# Reading an antibody interface on a bacterial DUF2480 protein

The target is a bacterial protein of the DUF2480 family, possibly just one domain of it, and the binder is an antibody Fv.

Target sequence: MKTIFLDDFLINGILKEKAFNEKVNKLNWDEFIDKRVLIKGCTNVPVPTWAYLIITARLSQKAKRIYFGEIKRPIEIYNREKSND

Starting Fv: VH: DVQLQESGPSLVKPSQTLSLTCSVTGDSIASNHWSWIRKFPGNRLEYMGFVAIDGKAYYNPSLKSRISITRDTSKNQYYLDLNSVTTEDTATYYCANMTRYYWGQGTLVTVSA VL: DIVLTQSPATLSVTPGNSVSLSCRASQSIEDDLHWYQQKSHESPRLLIKYASELASGIPSRFSGSGSGTDFTLSINSVETEDFGMYFCQQDSGLIKTFGGGTKLEIK

In silico complex, binder last:
């Protein structure tokens, strides 16, 4: 399972929207094609909702499954394997 | 529901290009990744490659100089072209979606003089 | 390339008995391994995803275990419809690979 660490997006201990979007635009999203991906939040700061929304929107076009939370207790938020009910 | 159907010639001569079509119904090919897989005599499976949602293709390195996978979203079809075939390319060819694990029925292509 | 080695190549079993099929990866693939069944003149049918997740519609007599490099498919009380080929497939890279297969046949 691949992990996106939101700690890697911090600038001086905070998530700044402009810098966050710039870093998101520079990622190689093709690495996530058909993968299970965990979005892991920051250790020491709260993650704003818009950060999760931006990452999830980008992953939804690539990933097979999207999780958030901790490696041992991931919460599934998206799964392309399931049929549309 | 979702169905994949391979079509193309069953006999191809050595040195020619093997060209197959996969017709997809029940899903838009623009919204998923789509693969070609082949099974040789003797039951060996080989993943050939795929075309991604954005239209970019990724190939097995063993085939990279000979293979092309493309799509036409207006026809809801994607294609395999394999150049310079030899008798070793004789196999059953499958189109597949490896995200939802749908497979076509397969088509046998024989490469013979 | 990630090489998957399946053993045995052929496994003969009397219906009602249980069997285990092995798949070994040349490097760690975590749990990125799937199991398929392929009967004569049919397309592959998914049995197990991610080493241990039973696929939809697959009988509970099928189960999978393992992680890293060693994986096992178990069939408890083999039925006559279970005879055929079994393949493992890795999903760790963009380019997938398959094991050489195990033929399950009636003893």
């Amino acid at each position: 399972m691949k992990t996106i660490f939101l700690d890697d997006f911090l600038i001086n201990g905070i998530l700044k929207e402009k810098a966050f979007n710039e870093k998101v635009n520079k990622l190689n999203w093709d690495e996530f094609i058909d993968k299970r991906v965990l979005i892991k939040g920051c250790t020491n700061v709260p993650v704003p909702t818009w950060a999760y929304l931006i990452i999830t929107a980008r992953l939804s076009q690539k990933a097979k499954r999207i999780y958030f939370g901790e490696i041992k207790r991931p919460i599934e938020i998206y799964n392309r394997e399931k049929s549309n009910d | 529901d979702v169905q994949l159907q391979e079509s193309g010639p069953s006999l191809v001569k050595p040195s020619q290009t093997l060209s197959l079509t996969c017709s997809v119904t029940g899903d838009s090919i623009a919204s998923n990744h789509w693969s070609w897989i082949r099974k040789f005599p003797g039951n060996r499976l080989e993943y050939m490659g795929f075309v991604a949602i954005d239209g970019k293709a990724y190939y097995n390195p063993s085939l990279k100089s000979r293979i092309s996978i493309t799509r036409d979203t207006s026809k809801n079809q994607y294609y395999l072209d394999l150049n310079s075939v030899t008798t070793e390319d004789t196999a059953t060819y499958y189109c597949a979606n490896m995200t939802r694990y749908y497979w076509g029925q397969g088509t046998l292509v024989t490469v013979s003089a | 390339d990630i090489v998957l080695t399946q053993s045995p190549a052929t496994l003969s079993v009397t219906p009602g008995n249980s069997v285990s099929l092995s798949c070994r990866a040349s490097q760690s693939i975590e749990d990125d391994l799937h199991w398929y069944q392929q009967k004569s003149h049919e397309s592959p049918r998914l049995l197990i995803k991610y080493a241990s997740e039973l696929a939809s519609g697959i009988p509970s007599r099928f189960s999978g275990s393992g992680s890293g490099t060693d994986f096992t498919l178990s069939i408890n009380s083999v039925e006559t419809e279970d005879f055929g080929m079994y393949f493992c497939q890795q999903d760790s890279g963009l380019i997938k690979t398959f094991g050489g297969g195990t033929k399950l046949e009636i003893k």

The site is a highly charged patch assembled from Met1 and Lys2, the stretch from Asp30 to Arg36, Lys64, Arg80 and Glu81. All structures and binding outcomes here are computed predictions, with no assay behind them.

Antibody residues are marked HC (heavy chain) or LC (light chain), and unmarked residues belong to the target. Numbering runs sequentially along each chain. Each candidate is built on and compared with the baseline, the best design up to that point.

## The loops facing Arg80, Lys35 and Arg36

When it comes to HC Ser31Gly + LC Gly93Ser, predicted binding stays about where it was. HC Ser31 hydrogen bonds to Arg80 through its backbone, so glycine can do the same job. LC Ser93 only grazes Lys35, losing the backbone hydrogen bond that glycine makes, apparently at little net cost. The baseline is unchanged.

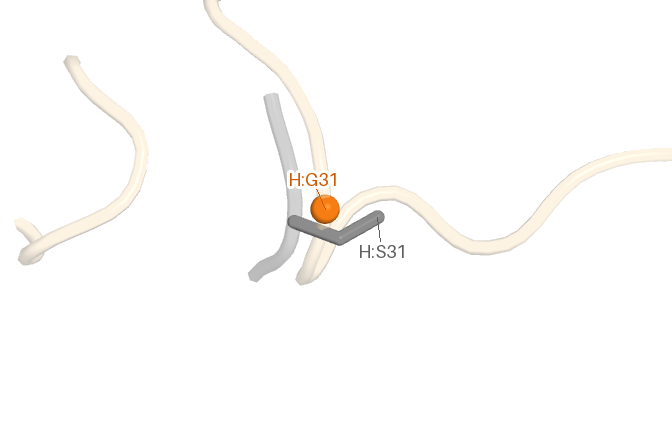
HC Ser31Gly, with no target residue near enough to draw; close-ups show the old side chain in gray, the new one in orange and target residues in blue. These views use one predicted model apiece and draw its polar contacts as dashes; only those that persist from model to model count as bonds in the text.

Against the baseline, HC Ala52Met + HC Arg100Gly + LC Asp32Gly is predicted to bind worse. HC Met52 reaches Ile33 and Lys62, where alanine has no steady contact. However, HC position 100 loses its hydrogen bond to the Arg80 backbone and most of its contact with Glu81, and LC position 32 loses its salt bridge to Arg36. The added packing probably cannot pay for these losses, and the candidate is dropped.

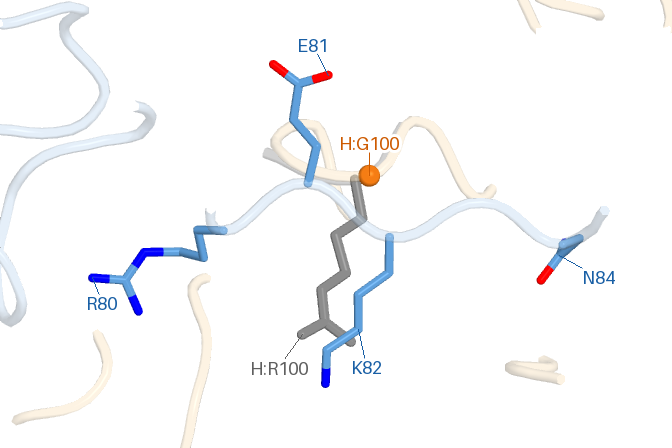
HC Arg100Gly beside target Arg80, Glu81, Lys82 and Asn84.

Under HC Tyr101Phe + LC Asp31Asn, expected affinity goes down sharply. HC Tyr101 hydrogen bonds to Lys64 and rests against Glu81, while phenylalanine, lacking the hydroxyl, holds neither. LC Asn31 still hydrogen bonds to Arg36 but has no charge for a salt bridge. Both mutations preserve shape while weakening polar chemistry, and either could be responsible. Neither is kept.

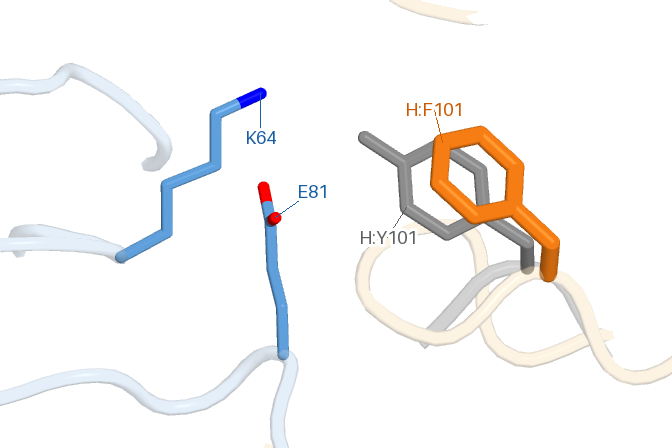
HC Tyr101Phe with target Lys64 and Glu81.

The LC Asp31Glu + LC Asp32Thr + LC Gly93Glu variant's modelled grip is looser than before. LC Glu31 keeps the salt bridge to Arg36 and adds packing, but LC Thr32 gives up its own salt bridge, and LC Glu93 loses the backbone hydrogen bond to Lys35. Arg36 may prefer having both acids beside it, since its guanidinium group can engage several partners. The starting design remains the baseline.

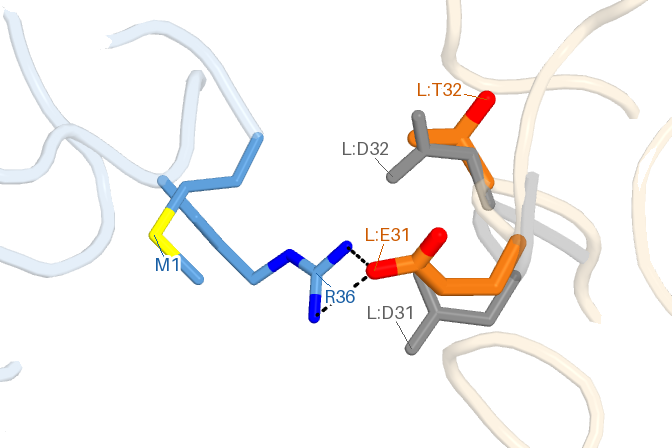
LC Asp31Glu and LC Asp32Thr near target Met1 and Arg36.

## Around Asp34

With HC Met98Arg + LC Glu30Gln, predicted binding gets better. HC position 98 trades a backbone hydrogen bond to Lys64 for a salt bridge to Asp34, while LC Gln30 keeps glutamate's hydrogen bond to the Met1 backbone. Pairing Asp34 with a positive charge is a plausible explanation, though the mutations are not tested separately. Both enter the baseline.

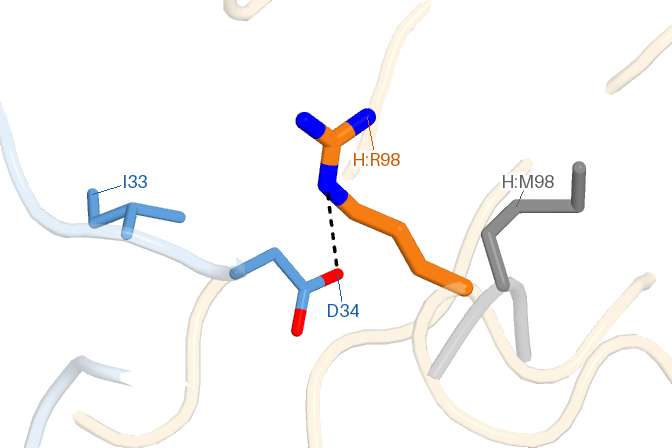
HC Met98Arg with target Ile33 and Asp34.

Compared with that baseline, HC Arg98Ser + HC Thr99Gln + HC Arg100Leu is predicted to bind far worse. HC Ser98 reduces the Asp34 salt bridge to a hydrogen bond. HC Thr99 hydrogen bonds to Asp34 and packs against it, Lys64, Arg80 and Glu81, whereas glutamine retains only the Lys64 packing. HC Leu100 lets go of Arg80 and Glu81. Much of the third heavy-chain loop's polar attachment disappears together, and the candidate is discarded.

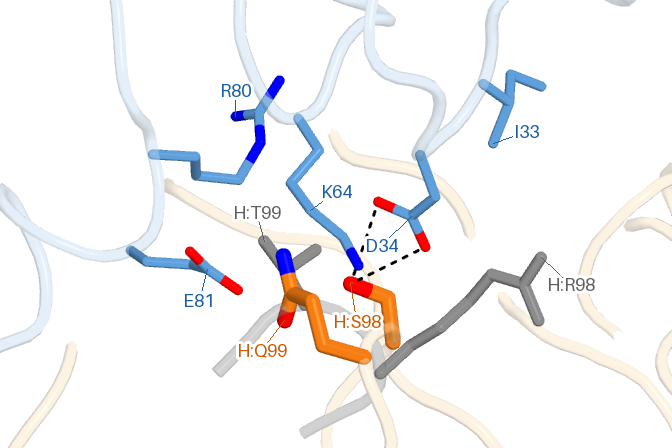
HC Thr99Gln and HC Arg98Ser among target Ile33, Asp34, Lys64, Arg80 and Glu81.

Under HC Arg98Met + LC Glu53Arg + LC Lys96Arg, computed affinity goes up. The restored HC Met98 only brushes Asp34, but LC Arg96 takes over the salt bridge, where lysine has no steady contact. So Asp34 can apparently get its positive partner from either chain.

The gain comes despite LC Arg96 lying near the like-charged Lys35, and despite LC Arg53 giving up a salt bridge to Arg65 and approaching Arg36. Contacts elsewhere shift too, with HC Ile53 now against Arg80, so no single mutation can claim the credit. All three are carried forward.

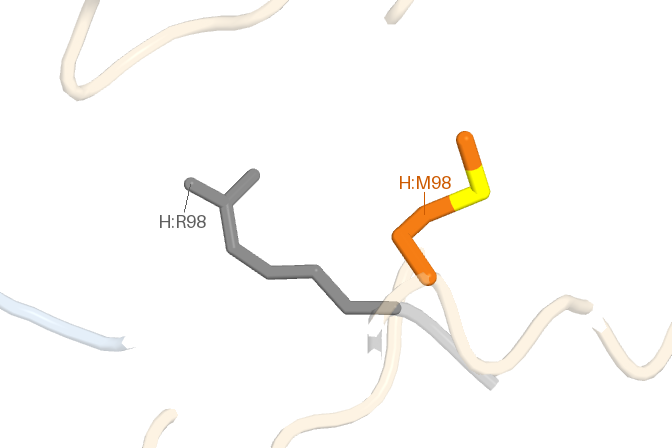
HC Arg98Met, with the old binder laid onto the new pose and no target residue near enough to draw.

## The rim and the basic patch

The HC Ile53Leu + LC Gln30Asp variant's predicted grip is essentially no tighter or looser than before. Leucine lies against Arg80 just as isoleucine does, and LC position 30 now only skims Met1 with either side chain. Both positions seem tolerant of modest changes, and the baseline stands.

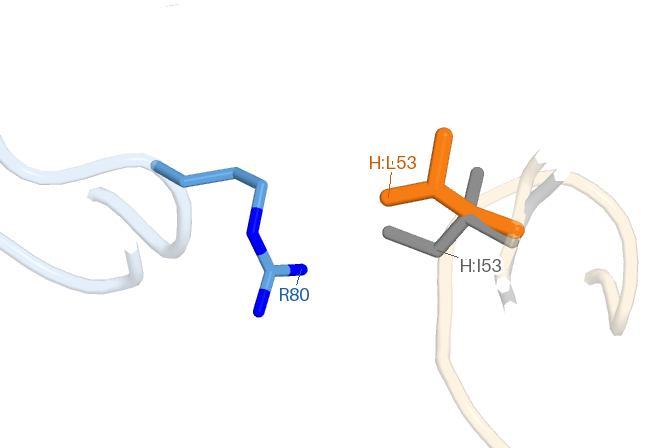
HC Ile53Leu next to target Arg80.

As for LC Tyr50Ser + LC Asp91Asn, modelled binding gets worse. LC Tyr50 packs against Arg36 and hydrogen bonds to Lys64, while serine offers only a hydrogen bond to Arg36. LC Asn91 hydrogen bonds to Lys35 and the Asp34 backbone but forfeits the Lys35 salt bridge. The new hydrogen bonds seem a poor exchange for an aromatic ring and a charge pair, so neither mutation stays.

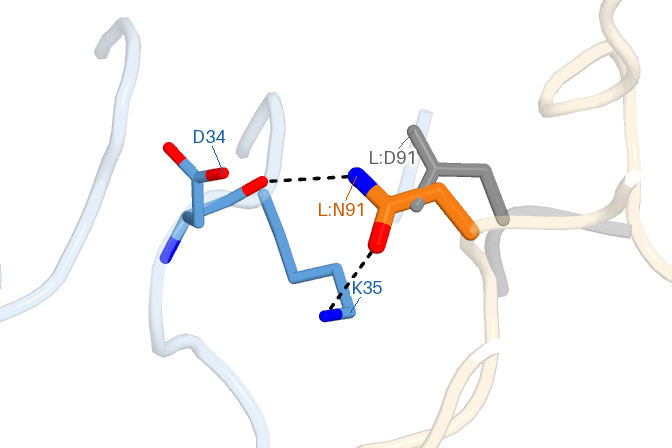
LC Asp91Asn with target Asp34 and Lys35.

## The Asp30 and Ile33 face, and across to Lys64

Relative to the baseline, HC Tyr58Met + HC Thr99Arg is predicted to be far worse. HC Tyr58 hydrogen bonds to Asp30 and covers both it and Ile33, and HC Thr99 links Asp34 with Lys64. The variant cannot be placed reliably on the target, so its contacts are unknown. Methionine lacks the hydroxyl, and arginine may be too bulky and too positive beside Lys64. The candidate is dropped.

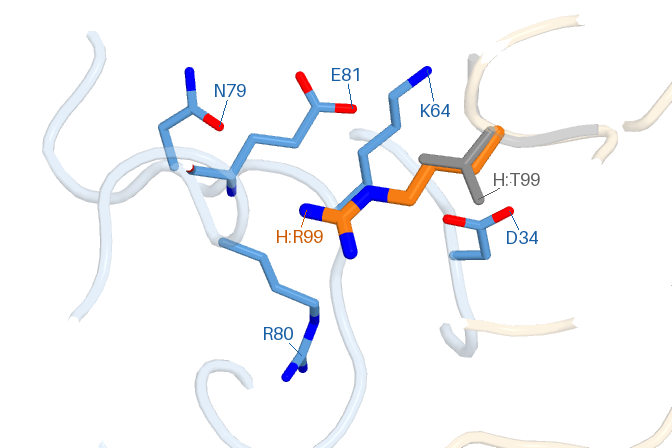
HC Thr99Arg, laid onto the earlier design's pose, with target Asp34, Lys64, Asn79, Arg80 and Glu81.

Under HC Asp54Glu + HC Met98Asn + LC Leu94Trp, expected affinity falls steeply. In the baseline, HC Asp54 and HC Met98 make only glancing contact with Lys62 and Asp34, respectively, whereas LC Leu94 sits against Ile33. Tryptophan might overfill that hydrophobic contact, but without a trustworthy pose this is a guess. None is retained.

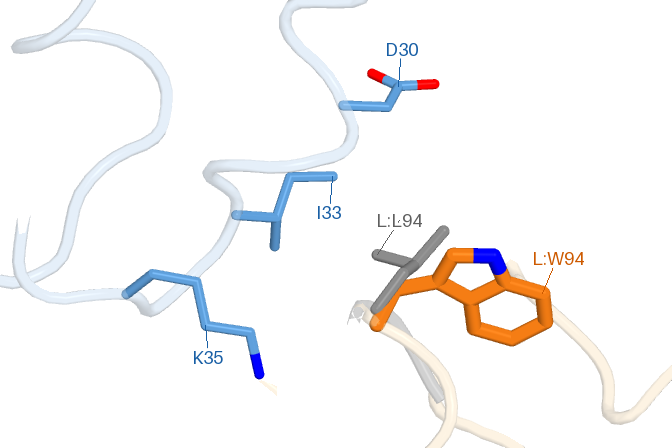
LC Leu94Trp, laid onto the earlier design's pose, with target Asp30, Ile33 and Lys35.

The HC Tyr101Ile + LC Tyr50Asn variant's computed grip is much looser than before. HC Tyr101 is by now only marginally in contact with Lys64, while LC Tyr50 spans Arg36 and Lys64, which asparagine is probably too short to do. No dependable binding arrangement emerges to separate the effects, and both tyrosines stay.

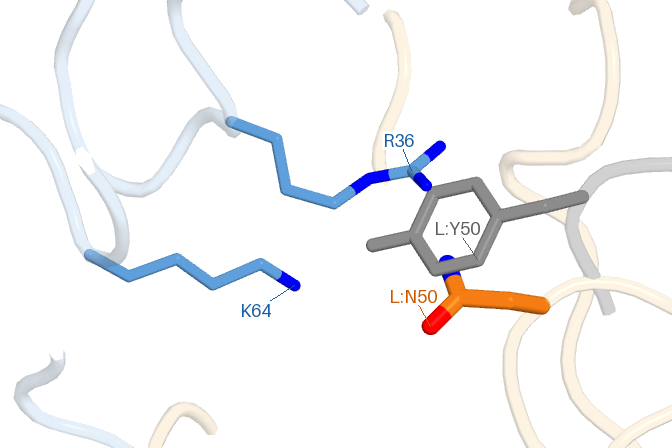
LC Tyr50Asn with target Arg36 and Lys64.

With HC Tyr58Lys + LC Asp32His, predicted binding gets far worse. Lysine could in principle pair with Asp30, but it lacks the ring that covers Asp30 and Ile33. Histidine removes an acid that forms a salt bridge with Arg36 and hydrogen bonds to the Met1 backbone. The pose is too uncertain to show any replacement contacts, and the baseline holds.

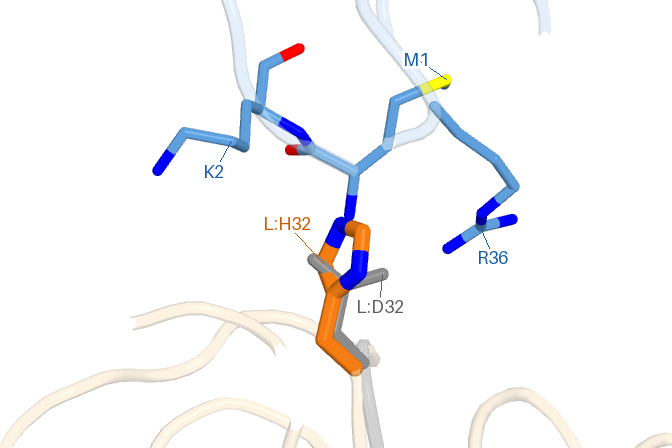
LC Asp32His, laid onto the earlier design's pose, near target Met1, Lys2 and Arg36.

## The two ends of the target chain

Set against the baseline, HC Ser31Asn + HC Tyr101Gln is predicted to bind far worse. HC Ser31 has no steady target contact in this baseline and HC Tyr101 only grazes Lys64, yet the variant has no reliable pose. The contacts do not explain this, though the tyrosine might support its loop's shape. The pair is discarded.

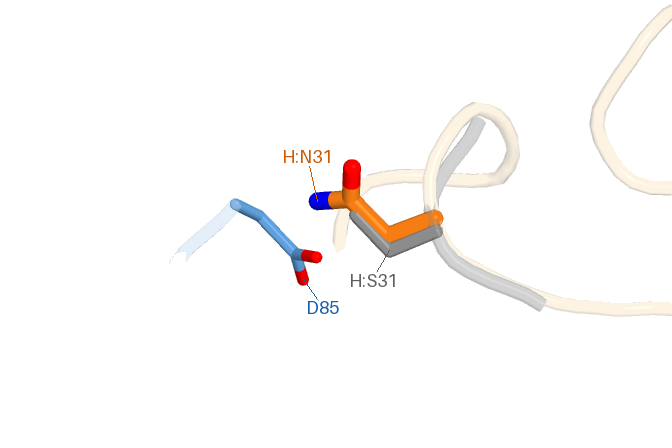
HC Ser31Asn, laid onto the earlier design's pose, near target Asp85.

Under HC Arg100Glu + LC Tyr50Val, modelled affinity drops a long way. HC Arg100 lies against Glu81, while glutamate hardly reaches Glu81 or Ser83 and brings a negative charge toward an acid. LC Val50 holds neither Arg36 nor Lys64, and HC Thr99 also loses its backbone hydrogen bond to Lys64. Charge mismatch and the missing ring could both contribute, and neither mutation is kept.

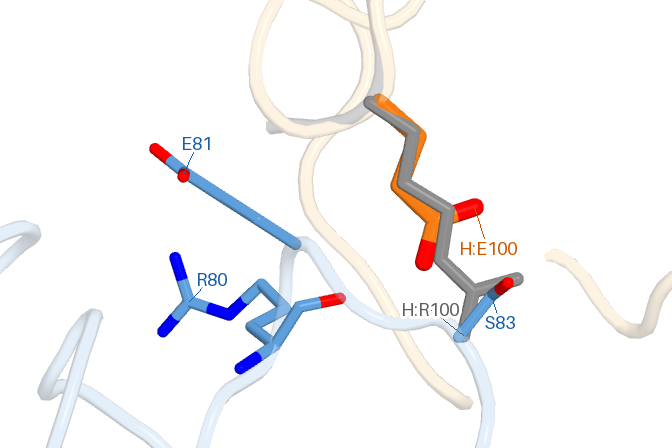
HC Arg100Glu, with the old binder laid onto the new pose, beside target Arg80, Glu81 and Ser83.

The LC Asp31Glu + LC Ser92Glu + LC Gly93Pro variant's predicted grip is far looser than before. LC Asp31 engages Arg36 and the Met1 backbone, while LC Ser92 and LC Gly93 use their own backbones to hydrogen bond to Lys2 and Lys35. Proline restricts the backbone and has no amide hydrogen, so it may distort this loop, but no credible pose is available to check. The baseline is unchanged.

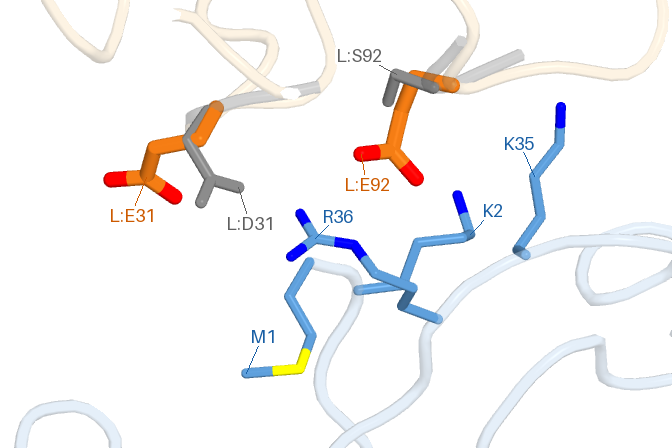
LC Ser92Glu and LC Asp31Glu, laid onto the earlier design's pose, with target Met1, Lys2, Lys35 and Arg36.

When it comes to HC Thr99Ser + LC Arg53Glu, predicted binding gets better. HC Ser99 sheds threonine's packing but keeps the hydrogen bond to Asp34 and the backbone hydrogen bond to Lys64, suggesting the methyl group is dispensable. The restored LC Glu53 makes no steady contact but removes a positive charge near Arg36. Less repulsion is a reasonable, though unisolated, explanation. Both mutations are kept.

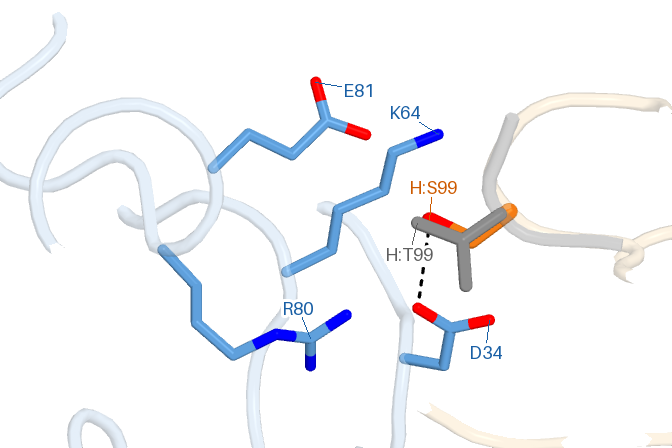
HC Thr99Ser among target Asp34, Lys64, Arg80 and Glu81.

## What the target wants from a binder

That candidate is the best overall, with a confidently modelled interface and far better predicted binding than the start. Its net changes are HC Thr99Ser + LC Glu30Gln + LC Lys96Arg.

Final Fv: VH: DVQLQESGPSLVKPSQTLSLTCSVTGDSIASNHWSWIRKFPGNRLEYMGFVAIDGKAYYNPSLKSRISITRDTSKNQYYLDLNSVTTEDTATYYCANMSRYYWGQGTLVTVSA VL: DIVLTQSPATLSVTPGNSVSLSCRASQSIQDDLHWYQQKSHESPRLLIKYASELASGIPSRFSGSGSGTDFTLSINSVETEDFGMYFCQQDSGLIRTFGGGTKLEIK

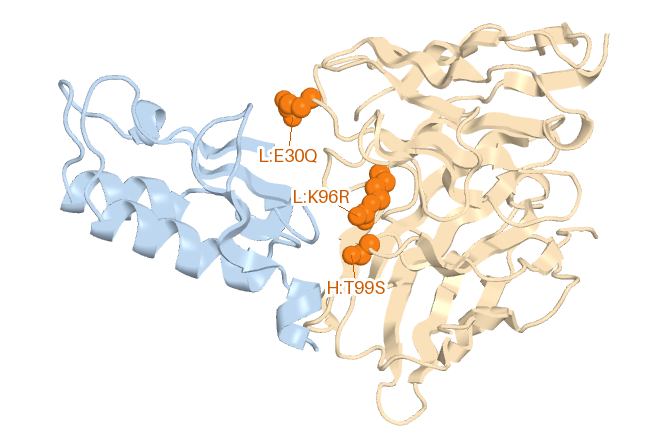
The whole final complex, with the target in pale blue, the binder in pale orange and side chains that differ from the start as orange spheres.

Since mutations always come in groups, the lessons for individual positions are inferences. The predictions favor matched charges: aspartates at LC 31 and 32 for Arg36, an aspartate at LC 91 for Lys35, and positive partners for Asp34 and Asp30, here LC Arg96 and HC Lys56. They also favor a small hydroxyl side chain at HC 99, between Asp34 and Lys64.

For packing, they favor tyrosines at LC 50 and HC 58, each supplying a ring and a hydrogen bond. HC Phe50 and LC Leu94 give Ile33 hydrophobic cover, HC His33 and HC Ile53 meet Arg80, and the backbone of LC Ser92 and LC Gly93 holds Lys2 and Lys35.

The predictions argue against neutralizing those light-chain acids, replacing those tyrosines, enlarging HC 99, or putting tryptophan at LC 94 or proline at LC 93. An extra positive charge near Arg36 is probably best avoided too. Finally, they favor keeping HC Arg100 and HC Tyr101: neither is a steady contact in the final complex, yet every candidate replacing one is predicted to bind worse.